# Editing a minibinder against a HEAT repeat protein

Our target was a HEAT repeat domain-containing protein from Prolixibacteraceae.

Target sequence: MQSNKPDKNIKAKLFSADTATVVSALNSLKEEGNVSYLPILFDLLNSNPETEIEKEIIYILSNLKIKEAAPVMVEALQAPGYDSIRKKLTTACWQNGLDYKEFFPVFVDLVIQEDWETGFEAFTVIENMETFPGREVLDPVVDEIHKALKDAGEQKRYFLHEILVLIR

Starting binder sequence: MSAFEKFLAKLNEDDDDDDDDETKAEKKEKKVDRAVEALLEAVENGDLDEDELKFAIAFVAKPIELYIKEVENQ

Computed backbone of the complex, before any changes:
Amino acid sequence: MQSNKPDKNIKAKLFSADTATVVSALNSLKEEGNVSYLPILFDLLNSNPETEIEKEIIYILSNLKIKEAAPVMVEALQAPGYDSIRKKLTTACWQNGLDYKEFFPVFVDLVIQEDWETGFEAFTVIENMETFPGREVLDPVVDEIHKALKDAGEQKRYFLHEILVLIR
Amino acid sequence: MSAFEKFLAKLNEDDDDDDDDETKAEKKEKKVDRAVEALLEAVENGDLDEDELKFAIAFVAKPIELYIKEVENQ
């Protein structure tokens, strides 16, 4: 587990007003980064940054290889202050390919609760899972899906039915 | 059956995998081809409203994104 405190110099550069300085710091994280920088990247992404900065952050999140990043990503998906970036974070989850099996209910909740475009990203995470949790976790989620299907719009209904097929 | 329901049915018509020798990238490419075919047929029928068309386009975009990522990982 790589759980170091963020370097103050890199952190300061990440919040610079100069785009080139921020991009340089992001490039340093590709070589020297660890899981502890993820909350900083979420906050920066949530600040509506310049396109170049946004692209670099998304690239980092989409290529995470450390399994310990998965719970950190999921914690951010549940954070009340990150509504504006929830779709981008969910996209990064299926792009980085980390194992999200133990968080299966969180992604189903995203399909149910968010707009259908964010729901599609969450459905993509679920569809890419190689295995699913046991029935102890799945059975309550099936109940939640059936409840949601009573008033789901056309797009969400498609995703929820497909999830039921996947976990049959 | 609405045009959108026909689109979804066409998209899922060949869900069964008949070729276990295919690579992950080849399977994703077939999904792209199926999604494009389904969209073209739906457009030819002329019955998709604006919201349905946006959703159908997303069903083409998603397999393309997955295919691109799979190729990048190779």

Every structure and every effect on binding described here came from computation, and none was measured in an experiment.

## 1. Lys54Tyr and Leu66Thr

The first mutant, Lys54Tyr with Leu66Thr, was predicted to bind worse than the starting design, which remained our template, the best design so far. Both edits sat in the binder's third helix. Lys54 had only grazed target Trp116, whereas tyrosine lay against Trp116 and Glu117 and hydrogen-bonded to Lys87. Thr66 traded leucine's packing against target Trp94 and Thr124 for a hydrogen bond to Asn128. Perhaps that lost nonpolar cover outweighed the gains.

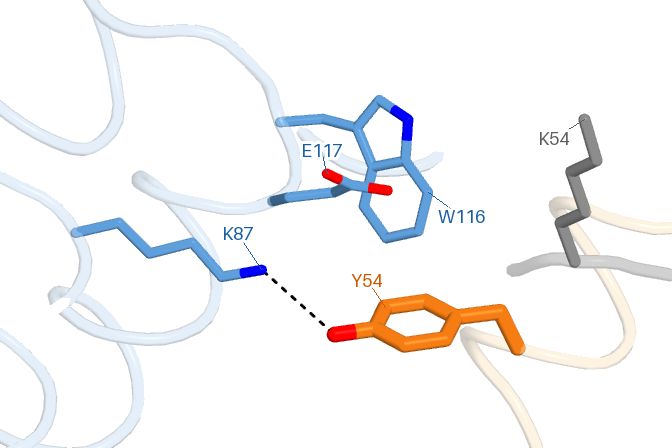
Binder edit Lys54Tyr, with the old side chain in gray, the new one in orange, and target Lys87, Trp116 and Glu117 in blue. Each close-up shows one of several predicted models, with close polar atoms joined by dashes; only those that persist from model to model count as bonds in the text.

## 2. Leu8Phe, Lys54Met and Glu65Leu

Together, Leu8Phe, Lys54Met and Glu65Leu were predicted to weaken binding sharply. In the template, Leu8 of the first helix rested against target Tyr158, while Lys54 and Glu65 of the third brushed target Trp116 and met Trp94, respectively. The mutant could not be placed reliably on the target, so there were no new contacts to explain the loss.

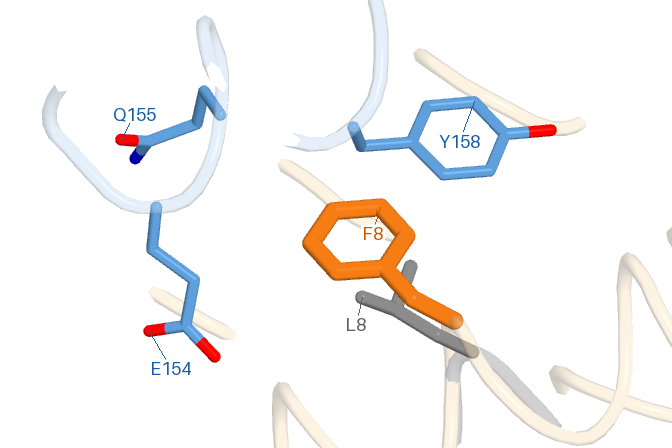
Binder edit Leu8Phe beside target Glu154, Gln155 and Tyr158.

## 3. Ala58Ser and Glu65Asp

The mutant with Ala58Ser and Glu65Asp underperformed the template in silico. In the third helix, Ser58 kept alanine's contact with target Phe120 but lost Trp116. The shorter Asp65 stayed against target Trp94 and hydrogen-bonded to Gln95. New salt bridges appeared elsewhere, while binder Lys69 lost its hydrogen bonds. A hydroxyl may have suited the aromatic patch poorly, though we cannot separate the two edits.

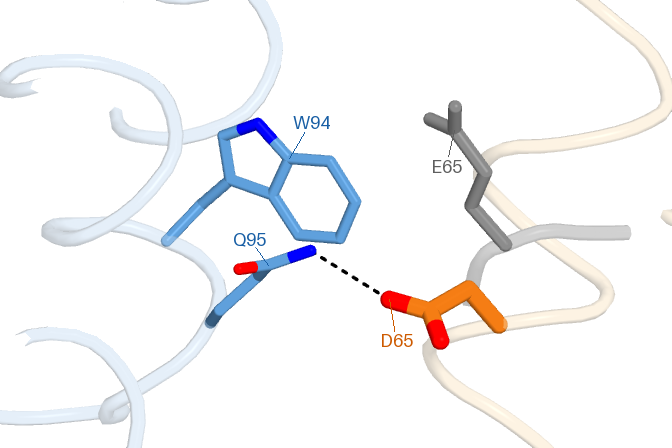
Binder edit Glu65Asp beside target Trp94 and Gln95.

## 4. Phe55Met, Lys62Phe and Leu66Glu

With Phe55Met, Lys62Phe and Leu66Glu, the binder was predicted to bind far more weakly, and its whole pose changed. Phe55 had nestled among target Trp116, Gln155 and Phe159, but methionine met Glu154 and Tyr158. Lys62 had lain across target Phe120 and Thr124, salt-bridged to Glu121, but phenylalanine ended up at Trp116 and Gln155. Glu66 found no lasting partner. The original side chains probably helped hold the third helix in register.

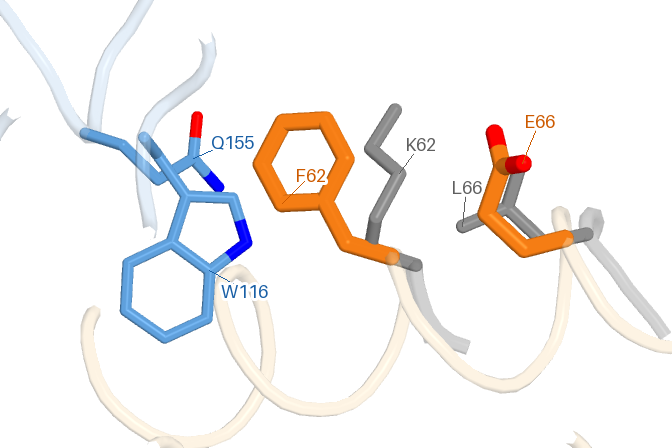
Binder edits Lys62Phe and Leu66Glu with target Trp116 and Gln155, the old binder overlaid on the new pose.

## 5. Phe4Tyr and Leu11Thr

Phe4Tyr and Leu11Thr, both in the first helix, left predicted binding about the same, and the template stayed. Either ring at binder position 4 leaned against target Glu154, so the added hydroxyl apparently offered little. Neither leucine nor threonine at position 11 touched the target consistently.

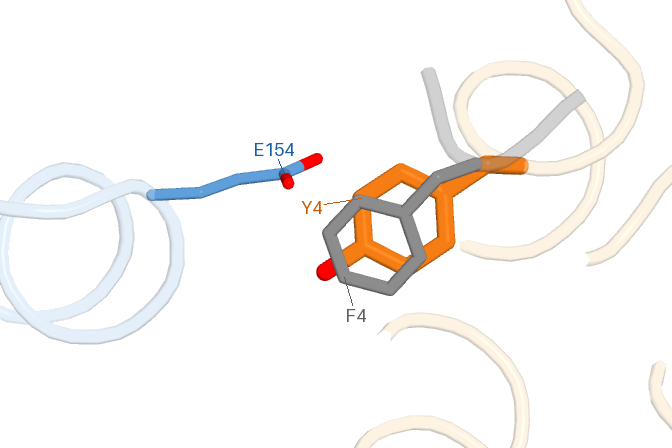
Binder edit Phe4Tyr beside target Glu154.

## 6. Leu8Lys and Lys69Gly

Leu8Lys and Lys69Gly were predicted to diminish binding greatly. Leu8 had covered target Tyr158. Lys69, late in the third helix, had hydrogen-bonded to target Asn63 and the backbones of Ser62 and Gln95. Neither replacement kept a stable contact. Uncovering the tyrosine could have been costly, and glycine may also have loosened the helix.

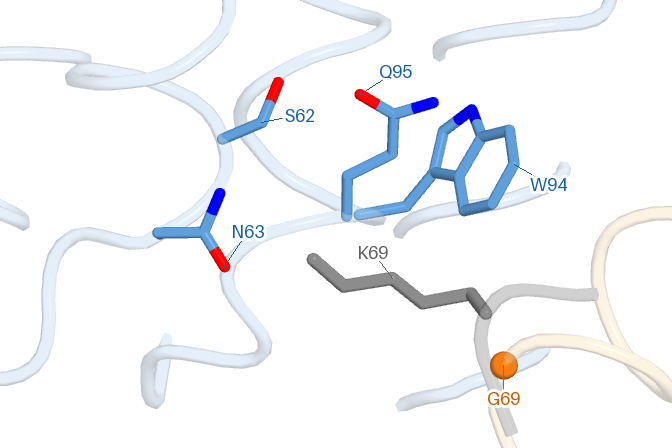
Binder edit Lys69Gly with target Ser62, Asn63, Trp94 and Gln95.

## 7. Phe55Glu and Lys62Met

The mutant carrying Phe55Glu and Lys62Met underperformed by a wide margin in silico. No dependable pose emerged, so we can only reason from the template. Glutamate would have put a charge where a ring had met target Trp116 and Phe159. Methionine resembles lysine's nonpolar stem, but could not have kept the salt bridge to target Glu121.

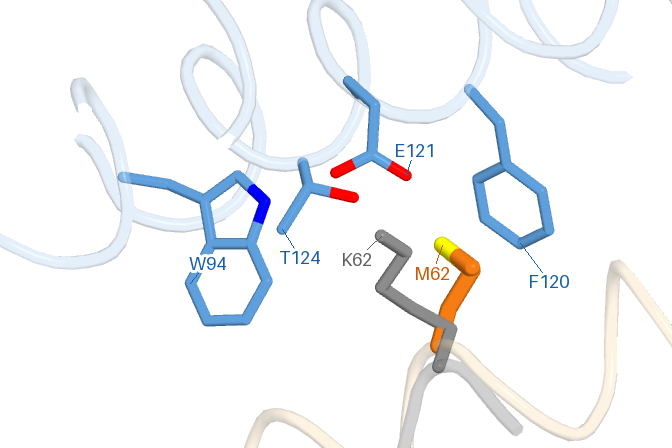
Binder edit Lys62Met, overlaid on the template's pose, with target Trp94, Phe120, Glu121 and Thr124.

## 8. Asn12Asp, Ala58Gly and Glu65Arg

Asn12Asp, Ala58Gly and Glu65Arg made no real difference to predicted binding and were not kept. In the first helix, Asp12 lost asparagine's hydrogen bond to target Tyr158 and sat near the like-charged Glu162. Gly58 only skimmed target Phe120, while Arg65 kept the contact with Trp94. Fresh packing may have compensated: binder Asp51, Phe55 and Phe59 reached target Trp116, Tyr158 and Phe123, respectively.

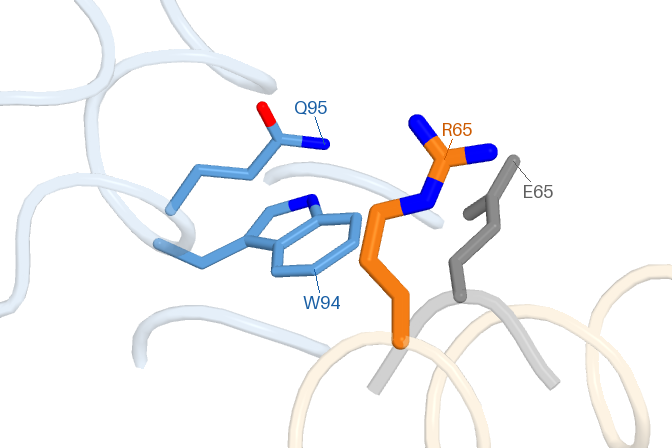
Binder edit Glu65Arg beside target Trp94 and Gln95.

## 9. Phe4Ala, Lys62His and Lys69Glu

Combining Phe4Ala, Lys62His and Lys69Glu was predicted to weaken binding severely. Ala4 no longer reached target Glu154, and Glu69 lost lysine's hydrogen bonds. Now consider His62: it fitted among target Trp94, Phe120, Glu121 and Thr124, hydrogen-bonding to the last two. Yet histidine is mostly neutral, and the salt bridge was gone, which may have added to the other losses.

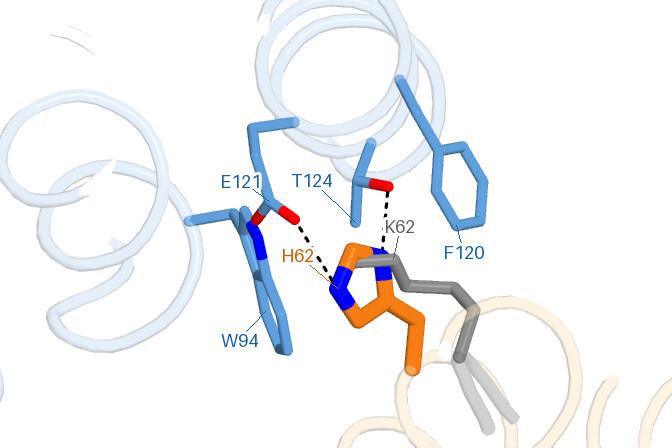
Binder edit Lys62His with target Trp94, Phe120, Glu121 and Thr124.

## 10. Phe55Gln and Glu65Tyr

The mutant with Phe55Gln and Glu65Tyr was predicted to bind more weakly. Gln55 still met target Trp116 and hydrogen-bonded to Gln155, but gave up Phe159. Tyr65 lay against target Trp94 and Gln95, while binder Ala58 lost its hold on target Trp116 and Phe120. A polar amide was plausibly a poor substitute for a ring in such aromatic surroundings.

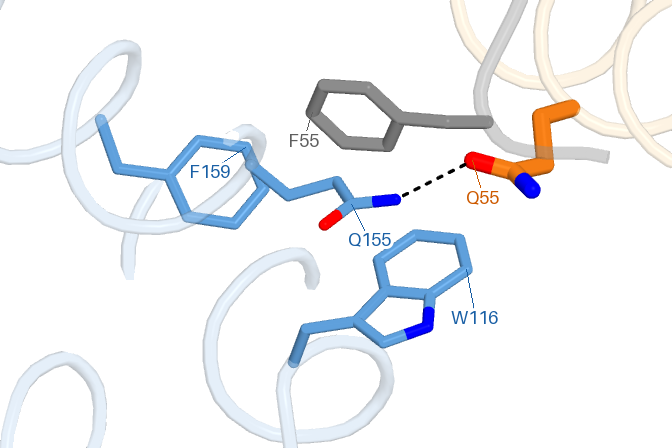
Binder edit Phe55Gln with target Trp116, Gln155 and Phe159.

## 11. Asn12Phe and Lys62Ile

Asn12Phe with Lys62Ile was predicted to diminish binding drastically. The model settled on no trustworthy placement, leaving the new contacts unknown. Chemically, though, phenylalanine could not have supplied Asn12's hydrogen bond to target Tyr158, and isoleucine had no charge to offer target Glu121.

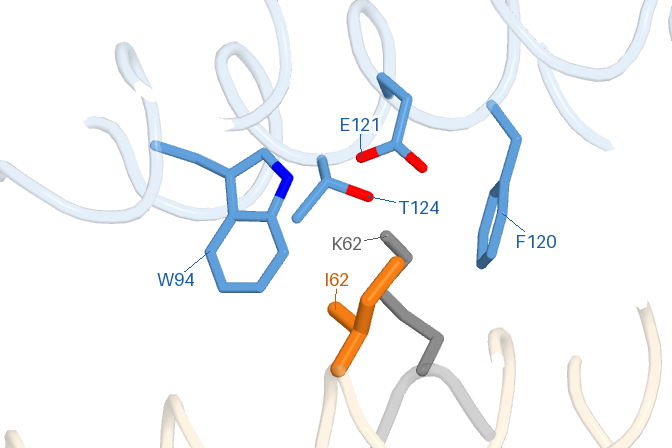
Binder edit Lys62Ile with target Trp94, Phe120, Glu121 and Thr124.

## 12. Glu52His and Lys69Ser

Glu52His and Lys69Ser were predicted to strengthen binding, and this mutant became the template. Early in the third helix, Glu52 had sat close to target Glu154, acid against acid. Histidine replaced that likely repulsion with a hydrogen bond, and binder Phe4 and Leu11 gained packing against target Gln155 and Tyr158, respectively.

Notice that Ser69 gave up lysine's hydrogen bonds and merely brushed target Trp94 and Gln95. Those bonds were evidently dispensable here. Relief at position 52 was the likelier source of the gain, although neither edit was tested alone.

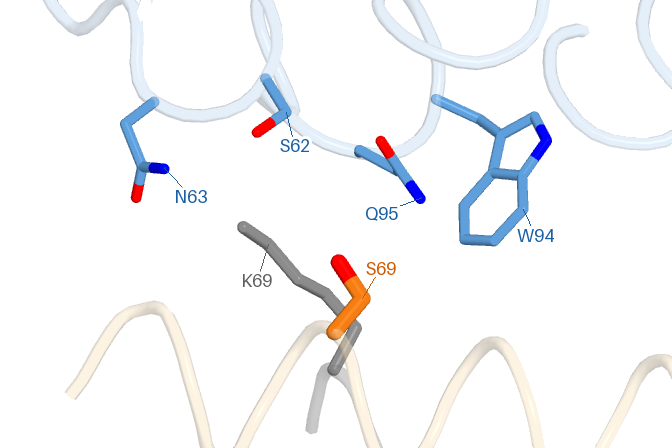
Binder edit Lys69Ser with target Ser62, Asn63, Trp94 and Gln95.

## 13. His52Asn, Lys62Tyr and Asn73Gln

The mutant with His52Asn, Lys62Tyr and Asn73Gln was predicted to bind much worse than the new template. Asn52 lost the hydrogen bond to target Glu154, and Gln73, near the binder's end, lost the one to the backbone of target Gln95. Tyr62 made broad contact but offered target Glu121 a hydrogen bond in place of a salt bridge. Binder Asp51 also lost its hydrogen bonds, so the cost may have been shared.

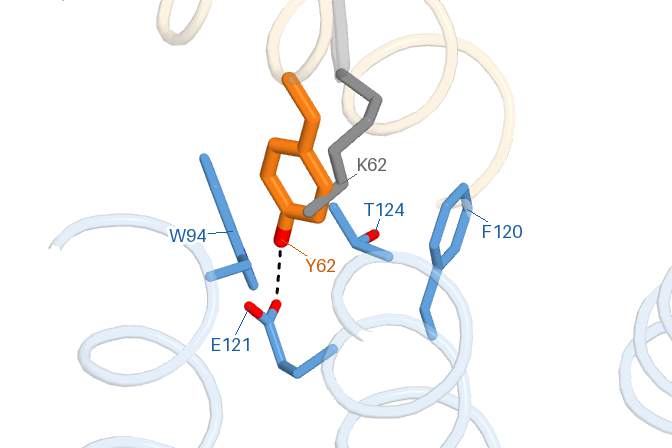
Binder edit Lys62Tyr with target Trp94, Phe120, Glu121 and Thr124.

## 14. Asp15Arg and Lys62Arg

Asp15Arg with Lys62Arg roughly matched the template in silico and did not replace it. Arg62 preserved lysine's packing and its salt bridge to target Glu121, adding contact with Trp94 and a hydrogen bond to Thr124. That suggested positive charge was what counted here. In a binder loop, Asp15 had lacked a regular partner, whereas arginine formed a salt bridge with target Glu162. The contacts did not explain the absence of a gain.

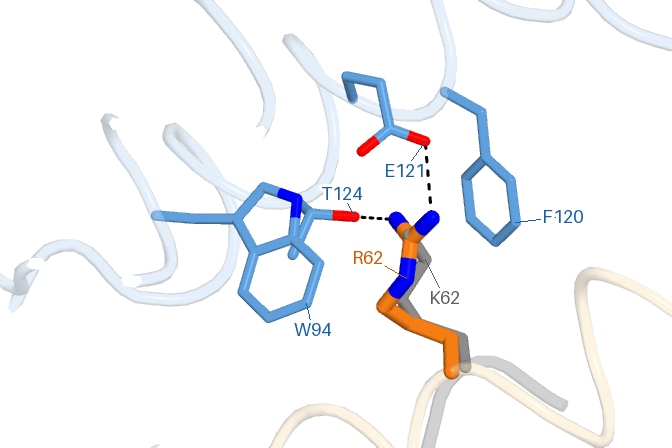
Binder edit Lys62Arg with target Trp94, Phe120, Glu121 and Thr124.

## 15. Asp51Thr, Lys62Phe and Asn73Asp

Asp51Thr, Lys62Phe and Asn73Asp were predicted to weaken binding greatly. In the template, Asp51 had hydrogen-bonded to target Trp116 and Gln155, and Asn73 to the backbone of target Gln95, tying down both ends of the third helix. The mutant's pose was too uncertain to interpret, but the missing charge at position 62 was again a suspect.

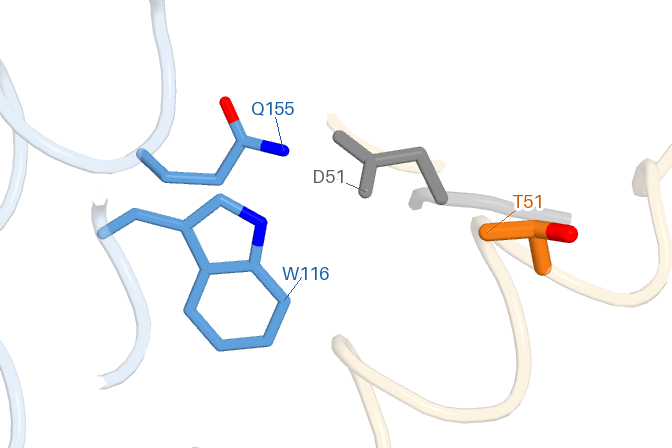
Binder edit Asp51Thr, overlaid on the template's pose, with target Trp116 and Gln155.

## 16. Asp15Arg, Asp47Gly and Phe59Ile

The mutant with Asp15Arg, Asp47Gly and Phe59Ile was predicted to bind more tightly and became the template. Arg15 again paired with target Glu162, and binder Lys31, in the second helix, gained a salt bridge to target Glu127. In the third helix, Ile59 met target Phe120 and Tyr158 as phenylalanine had, so a ring seemed unnecessary. Loop position 47 had no consistent target contact before or after.

Should we credit Arg15? Its salt bridge had brought no net gain alongside Lys62Arg, so the credit belonged to the combination.

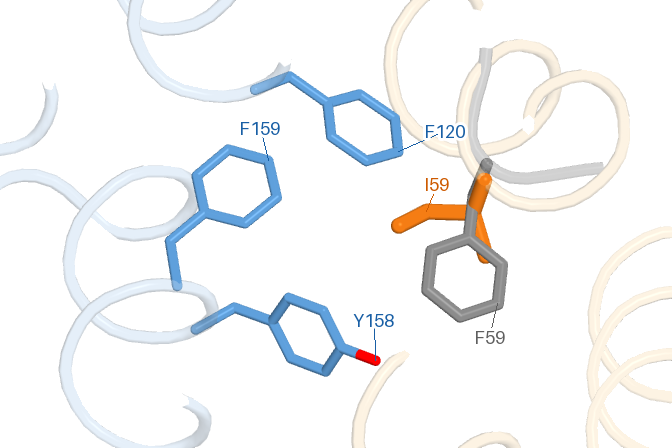
Binder edit Phe59Ile with target Phe120, Tyr158 and Phe159.

## 17. Ser2Gly, Leu8Glu and Lys62Gln

With Ser2Gly, Leu8Glu and Lys62Gln, the binder underperformed heavily in silico. Gly2 lost a glancing contact with target Glu154, and Glu8 abandoned Tyr158. Gln62 still lay along target Phe120 and Thr124 and hydrogen-bonded to Thr124 and Glu127, but the salt bridge to Glu121 vanished. Those new bonds apparently could not make up for losing both a charge pair and a hydrophobic contact.

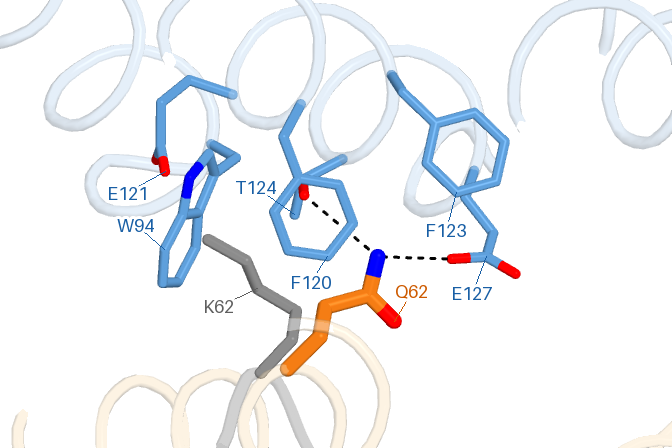
Binder edit Lys62Gln with target Trp94, Phe120, Glu121, Phe123, Thr124 and Glu127.

## 18. Asp18Leu and Lys62Arg

Asp18Leu and Lys62Arg left predicted binding essentially unchanged, and the template stood. Binder loop position 18 went from no regular contact to a faint one with target Arg168. Arg62 again kept the salt bridge to target Glu121 and reached Trp94, while binder Glu65 lost its contact with that same ring, perhaps an even exchange.

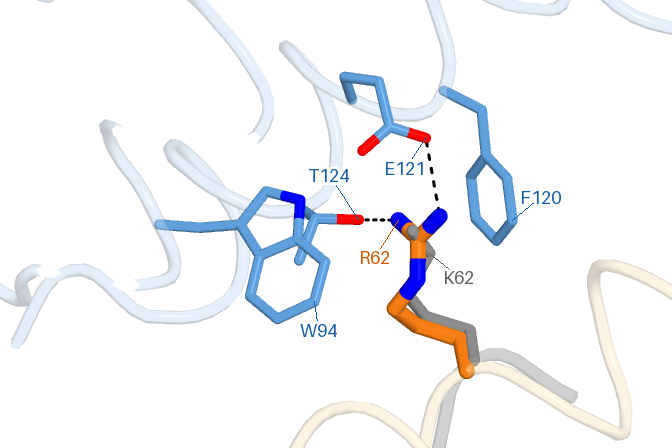
Binder edit Lys62Arg with target Trp94, Phe120, Glu121 and Thr124.

## What this target wants from a binder

The best design was mutant 16, carrying Asp15Arg, Asp47Gly, Glu52His, Phe59Ile and Lys69Ser. It was predicted to bind far better than the starting design, with a confidently modelled interface.

Final binder sequence: MSAFEKFLAKLNEDRDDDDDDETKAEKKEKKVDRAVEALLEAVENGGLDEDHLKFAIAIVAKPIELYISEVENQ

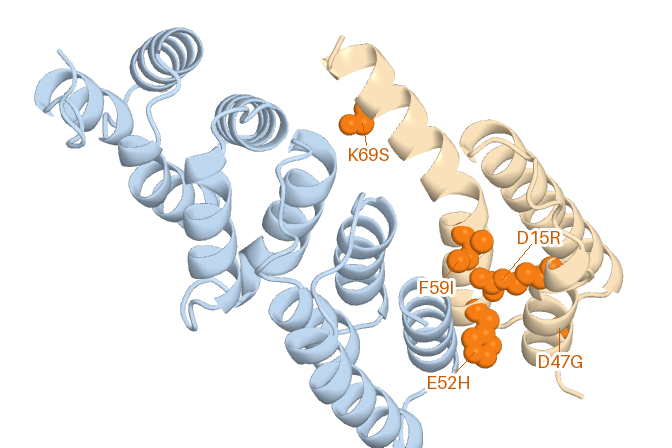
The whole final complex, with the target in pale blue, the binder in pale orange and the side chains that differ from the start as orange spheres.

So what should we take away? The predictions favored a nonpolar binder face over the target's aromatic residues. The third helix supplied most of it: Phe55 against target Trp116 and Phe159, the small Ala58 against Trp116 and Phe120, Ile59 against Phe120 and Tyr158, and Leu66 against Trp94. From the first helix, Leu8 and Leu11 covered target Tyr158.

They also favored complementing the target's acids, most consistently with lysine or arginine at binder position 62, facing target Glu121. In the best design, binder His52, Arg15 and Lys31 met target Glu154, Glu162 and Glu127, respectively, while binder Asp51 and Asn73 added flanking hydrogen bonds. Serine sufficed at position 69.

Because edits always came in groups, the cautions are inferences. The predictions disfavored every mutant that removed the positive charge at binder position 62 or replaced Leu8, Phe55 or Leu66, even when the replacement brought new hydrogen bonds.